# Nanobody substitutions against a Nocardia HNH nuclease domain-containing protein

Target sequence, possibly one domain of the full protein: MSTWPKSRPRSPRRRYTGATPAVLMLVKSRAGGRCERCAAPIPTTAEVHHRIPRGMGGTRDPRVNRPSALVVLCPQCHRRIESYREKARLDGWLVRRTSNPAEVAIESRLHGRVLLADDGSVVSVGGDAA

Starting nanobody (VHH): QVQLVESGGGLVQAGDSLRLSCAASGRTGIPPLMGWFRQAPGKERERVASISSNGRYTDYADSVKGRFTISRDNAKRTLYLQMNTLKPEDTAVYYCAAPGLGEAYYWGQGTQVTVSS

Computed backbone of the complex, before any changes:
């Protein structure tokens, strides 16, 4: 709880088709223990949501597992996104397979209105003040 | 790729104030989560404070609540720690941290804060 950064891990070679541990760690660190949509604390569990749905072969498009394509959501926000897909898309929480998630802004209470860069940074796209 | 440079440390007396700064560079955008950590001799590095990308959400270690204030200026890519009512127990090297890809976190070189008396 008191230790925010983790030690520098030497990630094992990936045997899975999903995001690497390094990418997941970066995404969870970007979220800082909070839901990226509503900013509510997530003290023990975090759901990593894919902005591009993975239903048909998760590794064919390398963009689906990049930091820009992944967000941390509380269960309530995850359910909301699944229940209200058109609004989720307008707010950037769902991204079409034909789009680059790094170029689609999210409407985030945690970050403001931002692009998620693959280096783990966020880029403000206007109307958001610190 | 991310470079973090701390400044503002020094030798002060108990009760004094100091303001630490951390300049961040080397990324397209701003680091989303940033924090201050400190390490006293012979002790483990501990979190002092953290701040969200938009500055609205902060967390503090209990030992510094009410005395220290974390803030950031995203236009200047700079993180701050205002340290008021300093105590000898606050003596440590203070580090700025941000998350990074391929590494767990990026750290600055640290700045020494020494509180006498």
């Amino acid at each position: 709880m008191s230790t925010w950064p983790k030690s520098r891990p030497r990630s094992p070679r990936r045997r899975y088709t999903g995001a690497t541990p390094a990418v997941l760690m970066l995404v969870k660190s970007r979220a800082g223990g909070r839901c990226e949509r509503c900013a509510a604390p997530i003290p023990t569990t975090a759901e990593v949501h894919h902005r591009i749905p993975r239903g048909m072969g998760g590794t064919r498009d390398p963009r689906v597992n990049r930091p820009s394509a992944l967000v941390v959501l509380c269960p309530q926000c995850h359910r909301r996104i699944e229940s209200y897909r058109e609004k989720a898309r307008l707010d950037g929480w769902l991204v079409r397979r034909t789009s680059n998630p790094a170029e689609v802004a999210i409407e985030s209470r945690l970050h403001g209105r931002v692009l998620l860069a693959d280096d783990g940074s966020v880029v403000s796209v206007g109307g958001d003040a610190a | 790729q991310v470079q973090l440079v701390e400044s503002g440390g020094g030798l002060v007396q108990a009760g004094d104030s100091l303001r630490l700064s951390c300049a961040a560079s080397g990324r397209t955008g701003i680091p989303p989560l940033m924090g201050w950590f400190r390490q006293a001799p012979g002790k483990e590095r501990e979190r002092v404070a953290s701040i969200s990308s938009n500055g609205r959400y902060t967390d503090y270690a209990d030992s510094v609540k009410g005395r220290f204030t974390i803030s950031r200026d995203n236009a200047k890519r700079t993180l701050y720690l205002q340290m008021n009512t300093l105590k000898p127990e606050d003596t440590a090297v203070y580090y700025c941290a941000a998350p990074g890809l391929g590494e767990a976190y990026y750290w600055g070189q640290g700045t020494q804060v020494t509180v006498s008396s």

Numbering is sequential along each chain and follows no antibody scheme. All structures and binding effects here are model predictions, with no experiment behind them.

The site includes the target's N-terminal loop around Trp4, a helix spanning Ala22 to Ala31, the loop at Arg109 to His111, and a strand carrying Ser121 to Val123. The nanobody's CDR1 runs along that strand, CDR2 meets the Arg109 loop, and CDR3 lies against the helix and N-terminal loop. Each variant is compared with the parent sequence, the best design up to that point.

## N54W/Y57W/G102M

With N54W/Y57W/G102M, the modelled interface deteriorates sharply, and no reliable complex emerges. In the parent, CDR2 Asn54 hydrogen-bonds to the backbone of target Arg109 and Leu110, while Tyr57 rests against target Arg34, Ala39 and Leu110. Two tryptophans may crowd this patch. CDR3 Gly102, which only grazes target Ala22, also gains bulk.

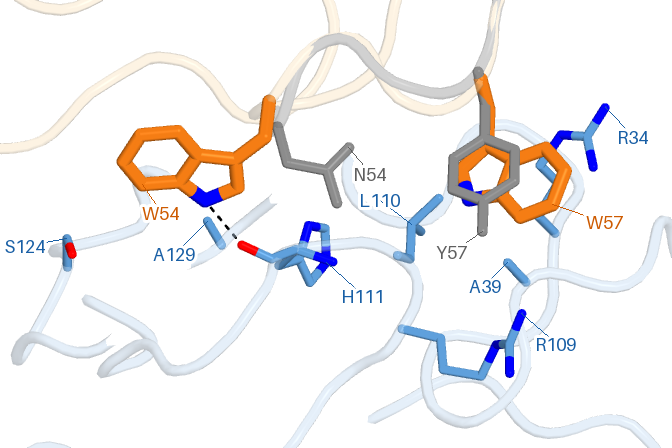
N54W/Y57W near target Arg34, Leu110 and His111, with old side chains gray, new ones orange and target residues blue. The close-ups each come from a single predicted structure, whose polar contacts are dashed; the text goes by what most predictions agree on, which may be fewer bonds.

## N54Y/Y57F/L101V

N54Y/Y57F/L101V underperforms in silico. Binder Tyr54 still touches target His111 but loses the asparagine's hydrogen bonds, whereas Phe57 keeps the tyrosine's contacts. In CDR3, the shorter Val101 gives up target Val23 and only brushes Leu26 and Asp119. The pose shifts, and binder Ser53 loses its bond to the target Leu110 backbone. Positions 54 and 101 are the likelier causes.

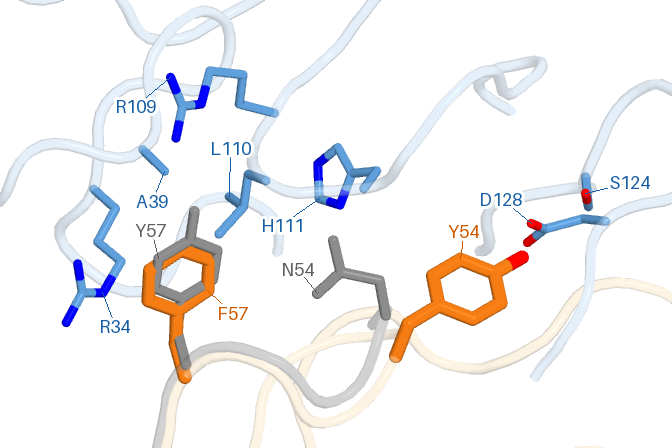
N54Y/Y57F beside target Arg34, Ala39, Leu110 and His111.

## G35W/Y105K

G35W/Y105K underperforms badly in silico and has no dependable pose. Binder Gly35 sits at the edge of target Trp4, where a second indole may not fit. Lysine also replaces CDR3 Tyr105, which covers target Trp4 and Pro5, putting charge on a nonpolar patch.

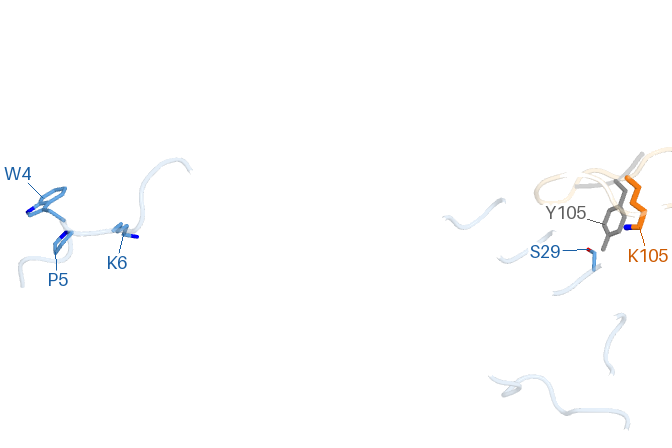
Y105K with target Trp4, Pro5 and Lys6.

## R27K/S52T/P99S

The modelled interface deteriorates severely under R27K/S52T/P99S, leaving the placement uncertain. In the parent, CDR1 Arg27 leans on target Asp119, CDR2 Ser52 skims Leu110, and CDR3 Pro99 meets Ser29. The first two substitutions are conservative, so lost proline rigidity is a plausible but unisolated cause.

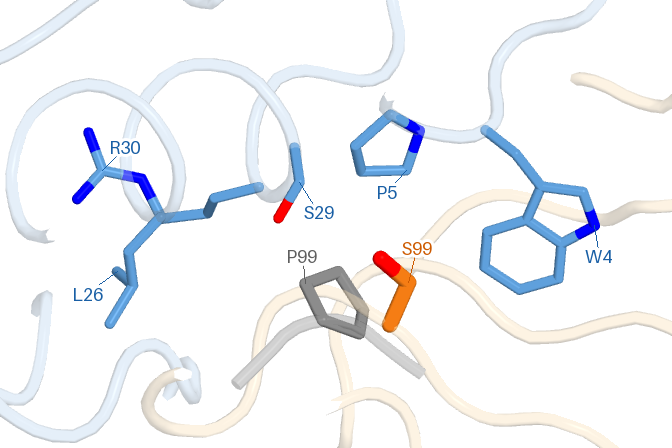
P99S among target Trp4, Pro5 and Ser29.

## I30L/L101F/E103Y

I30L/L101F/E103Y falls far below the parent in silico, without a credible binding mode. Tyrosine cannot reproduce the salt bridge from binder Glu103 to target Arg8. Phenylalanine may be too broad where Leu101 meets target Val23 and Leu26, and I30L reshapes the CDR1 side chain against target Val122.

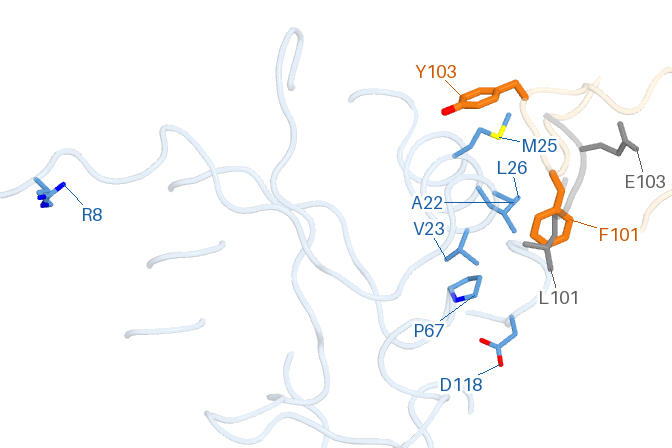
L101F/E103Y near target Arg8, Val23 and Leu26.

## S53Q/A104V

For S53Q/A104V, the modelled interface deteriorates greatly and the nanobody cannot be placed reliably. Binder Ser53 hydrogen-bonds to target His111 and the Leu110 backbone, a short reach that glutamine may overshoot. CDR3 Ala104 has no lasting target contact, so contacts say little about the valine.

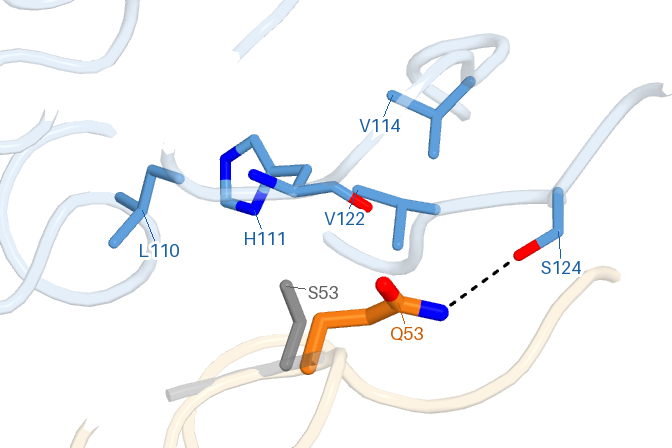
S53Q beside target Leu110 and His111.

## T28S/G29K/S53R

T28S/G29K/S53R underperforms by a wide margin in silico, with no settled pose. In CDR1, Thr28 touches target Val123 and the Gly29 backbone bonds to target Ser121. Lysine may disturb this close approach, while arginine replaces the small hydrogen-bonding Ser53 in CDR2.

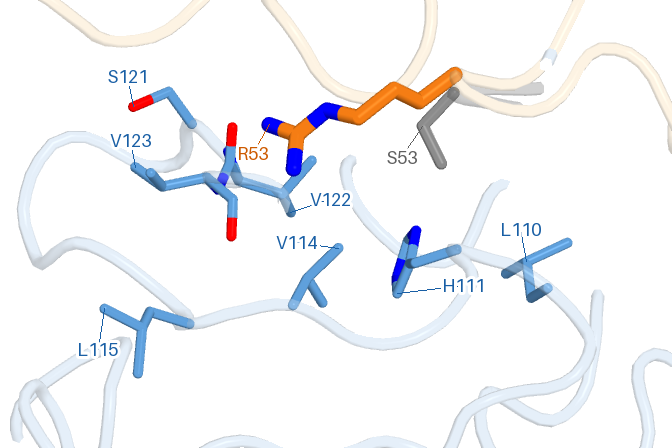
S53R near target Leu110, His111 and Val122, with the variant laid onto the parent's pose.

## G29S/A104L

The modelled interface deteriorates with G29S/A104L. Binder Ser29 bonds to target Ser121 in place of the glycine's backbone bond, and Leu104 reaches target Met25. However, binder Arg27 leaves target Asp119, Ile30 loses side-chain contact with Val122, and Ser53 loses its bond to Leu110. The new contacts apparently fail to offset a looser fit elsewhere.

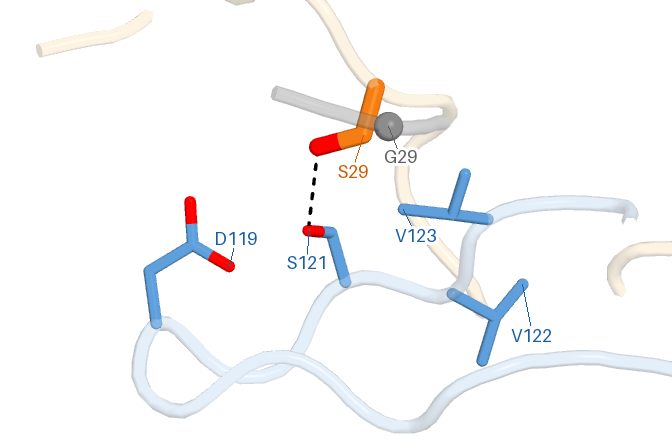
G29S alongside target Asp119, Ser121 and Val122.

## T28A/P32K

T28A/P32K underperforms heavily in silico, yielding no trustworthy complex. Alanine trims the CDR1 side chain touching target Val123. Binder Pro32 lies against target Arg30 and Gly120, so lysine could both loosen the loop and bring like charges together.

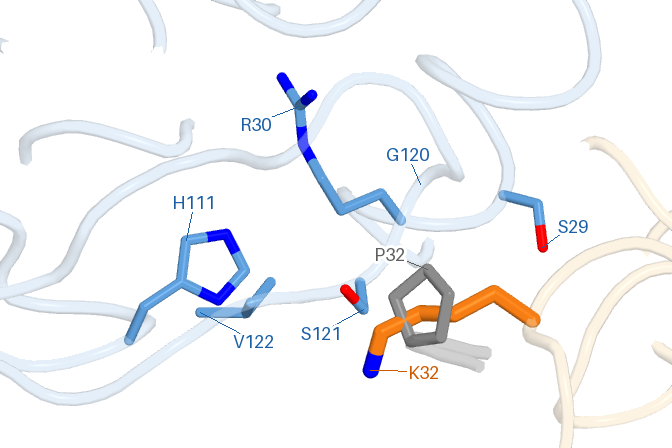
P32K near target Arg30 and Gly120.

## G29S/S52P/Y57L

Under G29S/S52P/Y57L, the modelled interface deteriorates drastically and the pose becomes indeterminate. G29S previously allowed a defined complex, which suggests a role for the CDR2 changes. Proline may distort the backbone near target Leu110, and leucine lacks the flat ring that meets target Arg34 and Ala39.

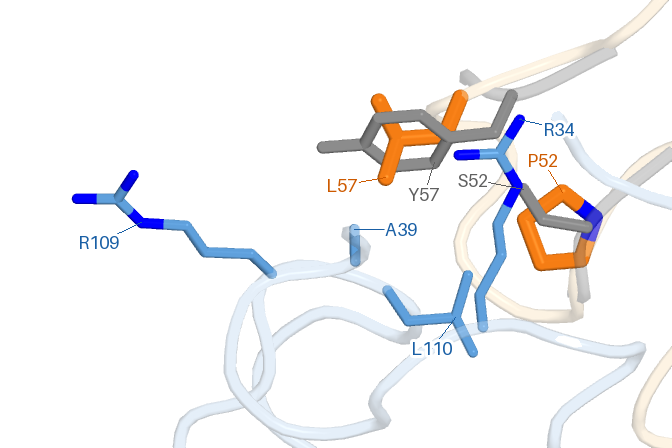
Y57L/S52P with target Arg34, Ala39 and Leu110.

## P32W/S52E/Y105W

P32W/S52E/Y105W trails the parent by a long way in silico, and its placement is unresolved. Tryptophans may overfill the space beside target Arg30 and over target Trp4 and Pro5. Binder Glu52 also brings charge toward nonpolar target Leu110.

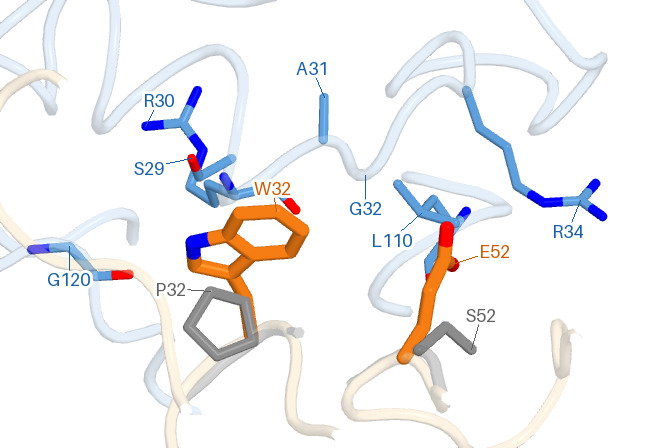
P32W/S52E near target Arg30, Gly32 and Leu110, with the variant superposed on the parent's pose.

## Y57G/Y105E

The modelled interface deteriorates steeply for Y57G/Y105E, with no convincing docking. Both substitutions remove a contacting ring. Binder Gly57 has no side chain to offer target Arg34, Ala39 and Leu110, and Glu105 is probably too polar for target Trp4 and Pro5.

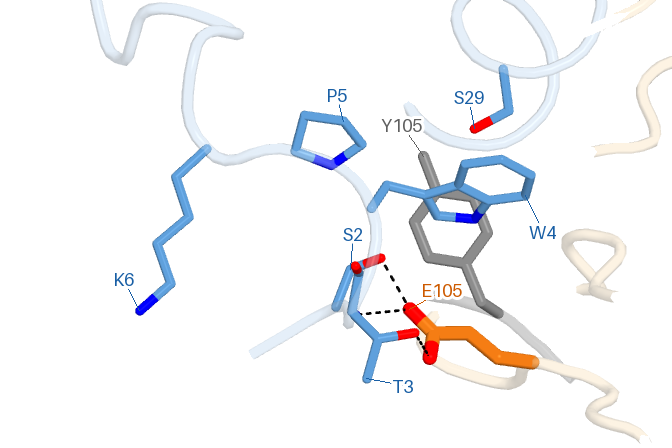
Y105E beside target Trp4 and Pro5.

## L33Y/S52D/G102H

L33Y/S52D/G102H underperforms severely in silico and gives no reliable arrangement. CDR1 Leu33 fits against target Trp4 and Gly32, where tyrosine may be too long. Binder Asp52 again places an acid near target Leu110, and His102 adds bulk near target Ala22. Their effects cannot be separated.

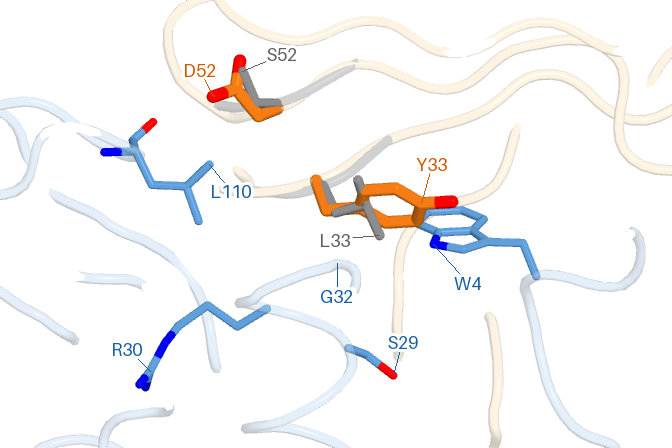
L33Y/S52D near target Trp4, Gly32 and Leu110, with the variant overlaid on the parent's pose.

## A104P/Y105V

With A104P/Y105V, the modelled interface improves greatly, and this variant becomes the parent sequence. Binder Pro104 meets target Pro5, where alanine had no steady contact. Val105 retains the contacts with target Trp4 and Pro5, so an aromatic ring is unnecessary here.

Elsewhere, binder Ser50 gains a hydrogen bond to target Trp4, Thr28 gains one to Asp119, and Pro32 trades Gly120 for Val122. A stiffer, more compact CDR3 may seat the whole nanobody better, although neither substitution is tested alone.

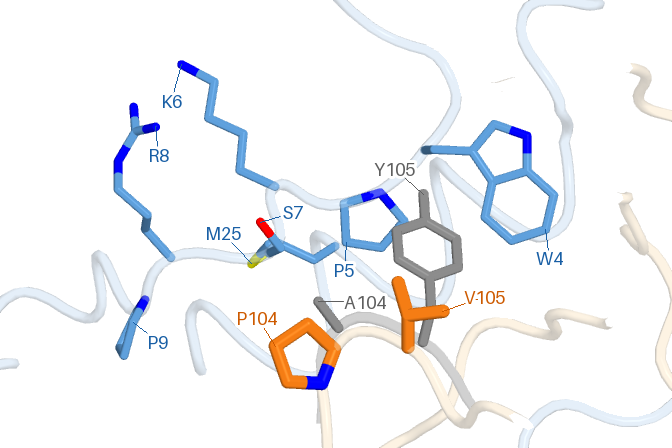
A104P/Y105V with target Trp4, Pro5 and Lys6.

## S52L/Y57F/G102V

S52L/Y57F/G102V outperforms the parent in silico and replaces it. Binder Leu52 settles against target Gly32, whose lack of a side chain may leave room for it. Phe57 keeps target Arg34, Ala39 and Leu110, suggesting that the tyrosine hydroxyl is dispensable.

Binder Thr28 gains contact with target Ala117, while Asn54 loses its bond to the Arg109 backbone. Val102, like the glycine before it, has no persistent target contact, so its contribution is unexplained.

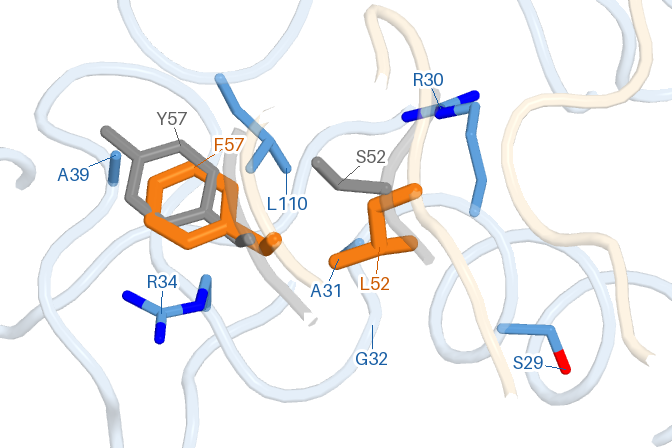
S52L/Y57F against target Gly32, Arg34, Ala39 and Leu110.

## T28S/I30M/S53R

The modelled interface deteriorates after T28S/I30M/S53R. Binder Arg53 bonds to target Ser124 and the His111 backbone and touches Val122, and Pro32 gains His111. But Ser28 loses target Ala117 and the backbone bond to Asp119, keeping only its side-chain bond. Met30 retains backbone pairing with target Val122 without the side-chain contact. Losing these branched CDR1 residues may outweigh the arginine's gains.

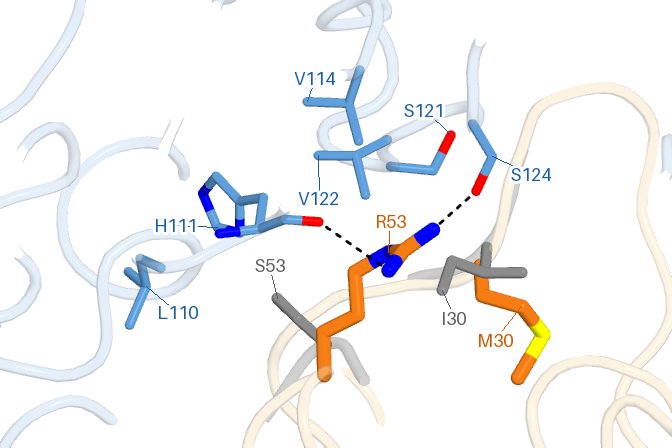
S53R/I30M near target His111, Val122 and Ser124.

## F57K/L101F

F57K/L101F underperforms dramatically in silico, with no well-defined complex. Lysine replaces the binder's ring with a positive charge beside target Arg34. Binder Leu101 fits against target Ala22, Val23 and Leu26, and both variants carrying phenylalanine there lose their pose, though each has other changes.

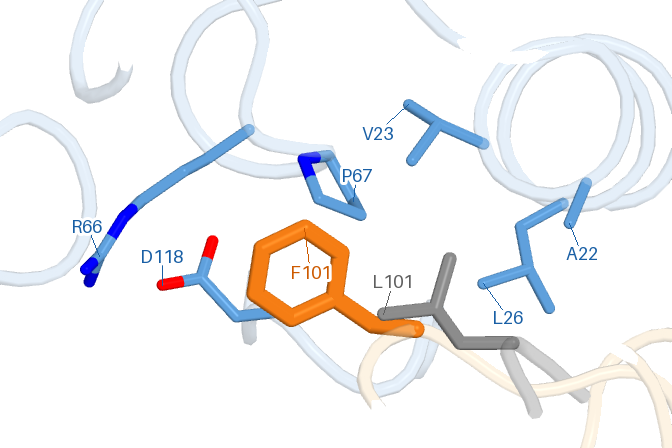
L101F by target Ala22, Val23 and Leu26.

## T28F/L33H/R56G

T28F/L33H/R56G underperforms the parent in silico. Binder Phe28 keeps its backbone bond to target Asp119 and reaches Val123, but loses the hydroxyl bond and the Ala117 contact. His33 still touches target Trp4 and bonds to it and to the Ser29 backbone, while binder Ser50 loses its bond to Trp4. Gly56 gives up the arginine's bond to the target Arg109 backbone. The histidine's new bonds seem insufficient to cover these losses.

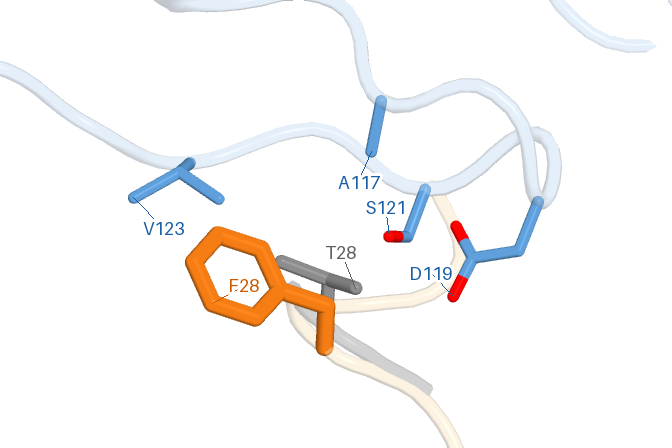
T28F near target Ala117, Asp119 and Val123.

## The final sequence

The best design carries S52L/Y57F/G102V/A104P/Y105V. It far outperforms the starting nanobody in silico, and its interface is predicted with confidence.

Final nanobody: QVQLVESGGGLVQAGDSLRLSCAASGRTGIPPLMGWFRQAPGKERERVASILSNGRFTDYADSVKGRFTISRDNAKRTLYLQMNTLKPEDTAVYYCAAPGLVEPVYWGQGTQVTVSS

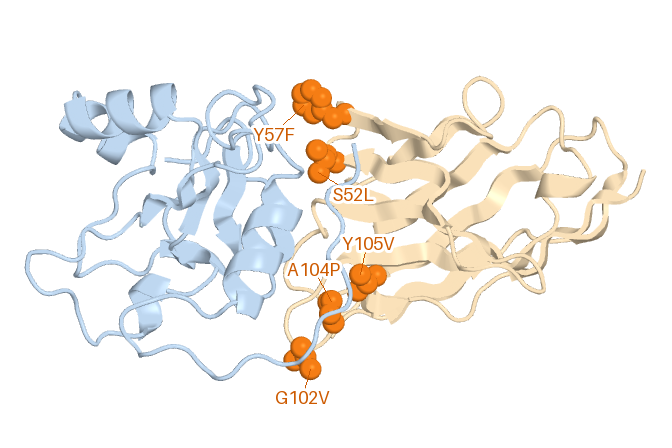
The final complex, with the target pale blue, the binder pale orange and side chains that differ from the start as orange spheres.

## What the predictions favor for this target

The predictions favor a compact, mostly nonpolar cradle around target Trp4 and Pro5. Binder Leu33, Phe37, Ala97, Pro99, Pro104 and Val105 supply it, with Ser50 hydrogen-bonding to the indole. Binder Leu101 suits the neighboring helix face at target Ala22, Val23 and Leu26.

Along the target's strand, the favored CDR1 keeps Arg27 and Thr28 at Asp119, Gly29 at Ser121, and Ile30 and Pro32 at Val122. CDR2 does best with leucine at 52 against target Gly32, serine at 53 bonding to His111, arginine at 56 bonding to the Arg109 backbone, and a six-membered aromatic ring at 57.

The predictions argue against charge at binder positions 52, 57 and 105, new tryptophans at these close-fitting sites, replacing Gly29, Pro32 or Pro99, and resizing Leu101. Every variant changes several residues, so these preferences are inferences, and extra contacts at one position do not ensure better predicted binding overall.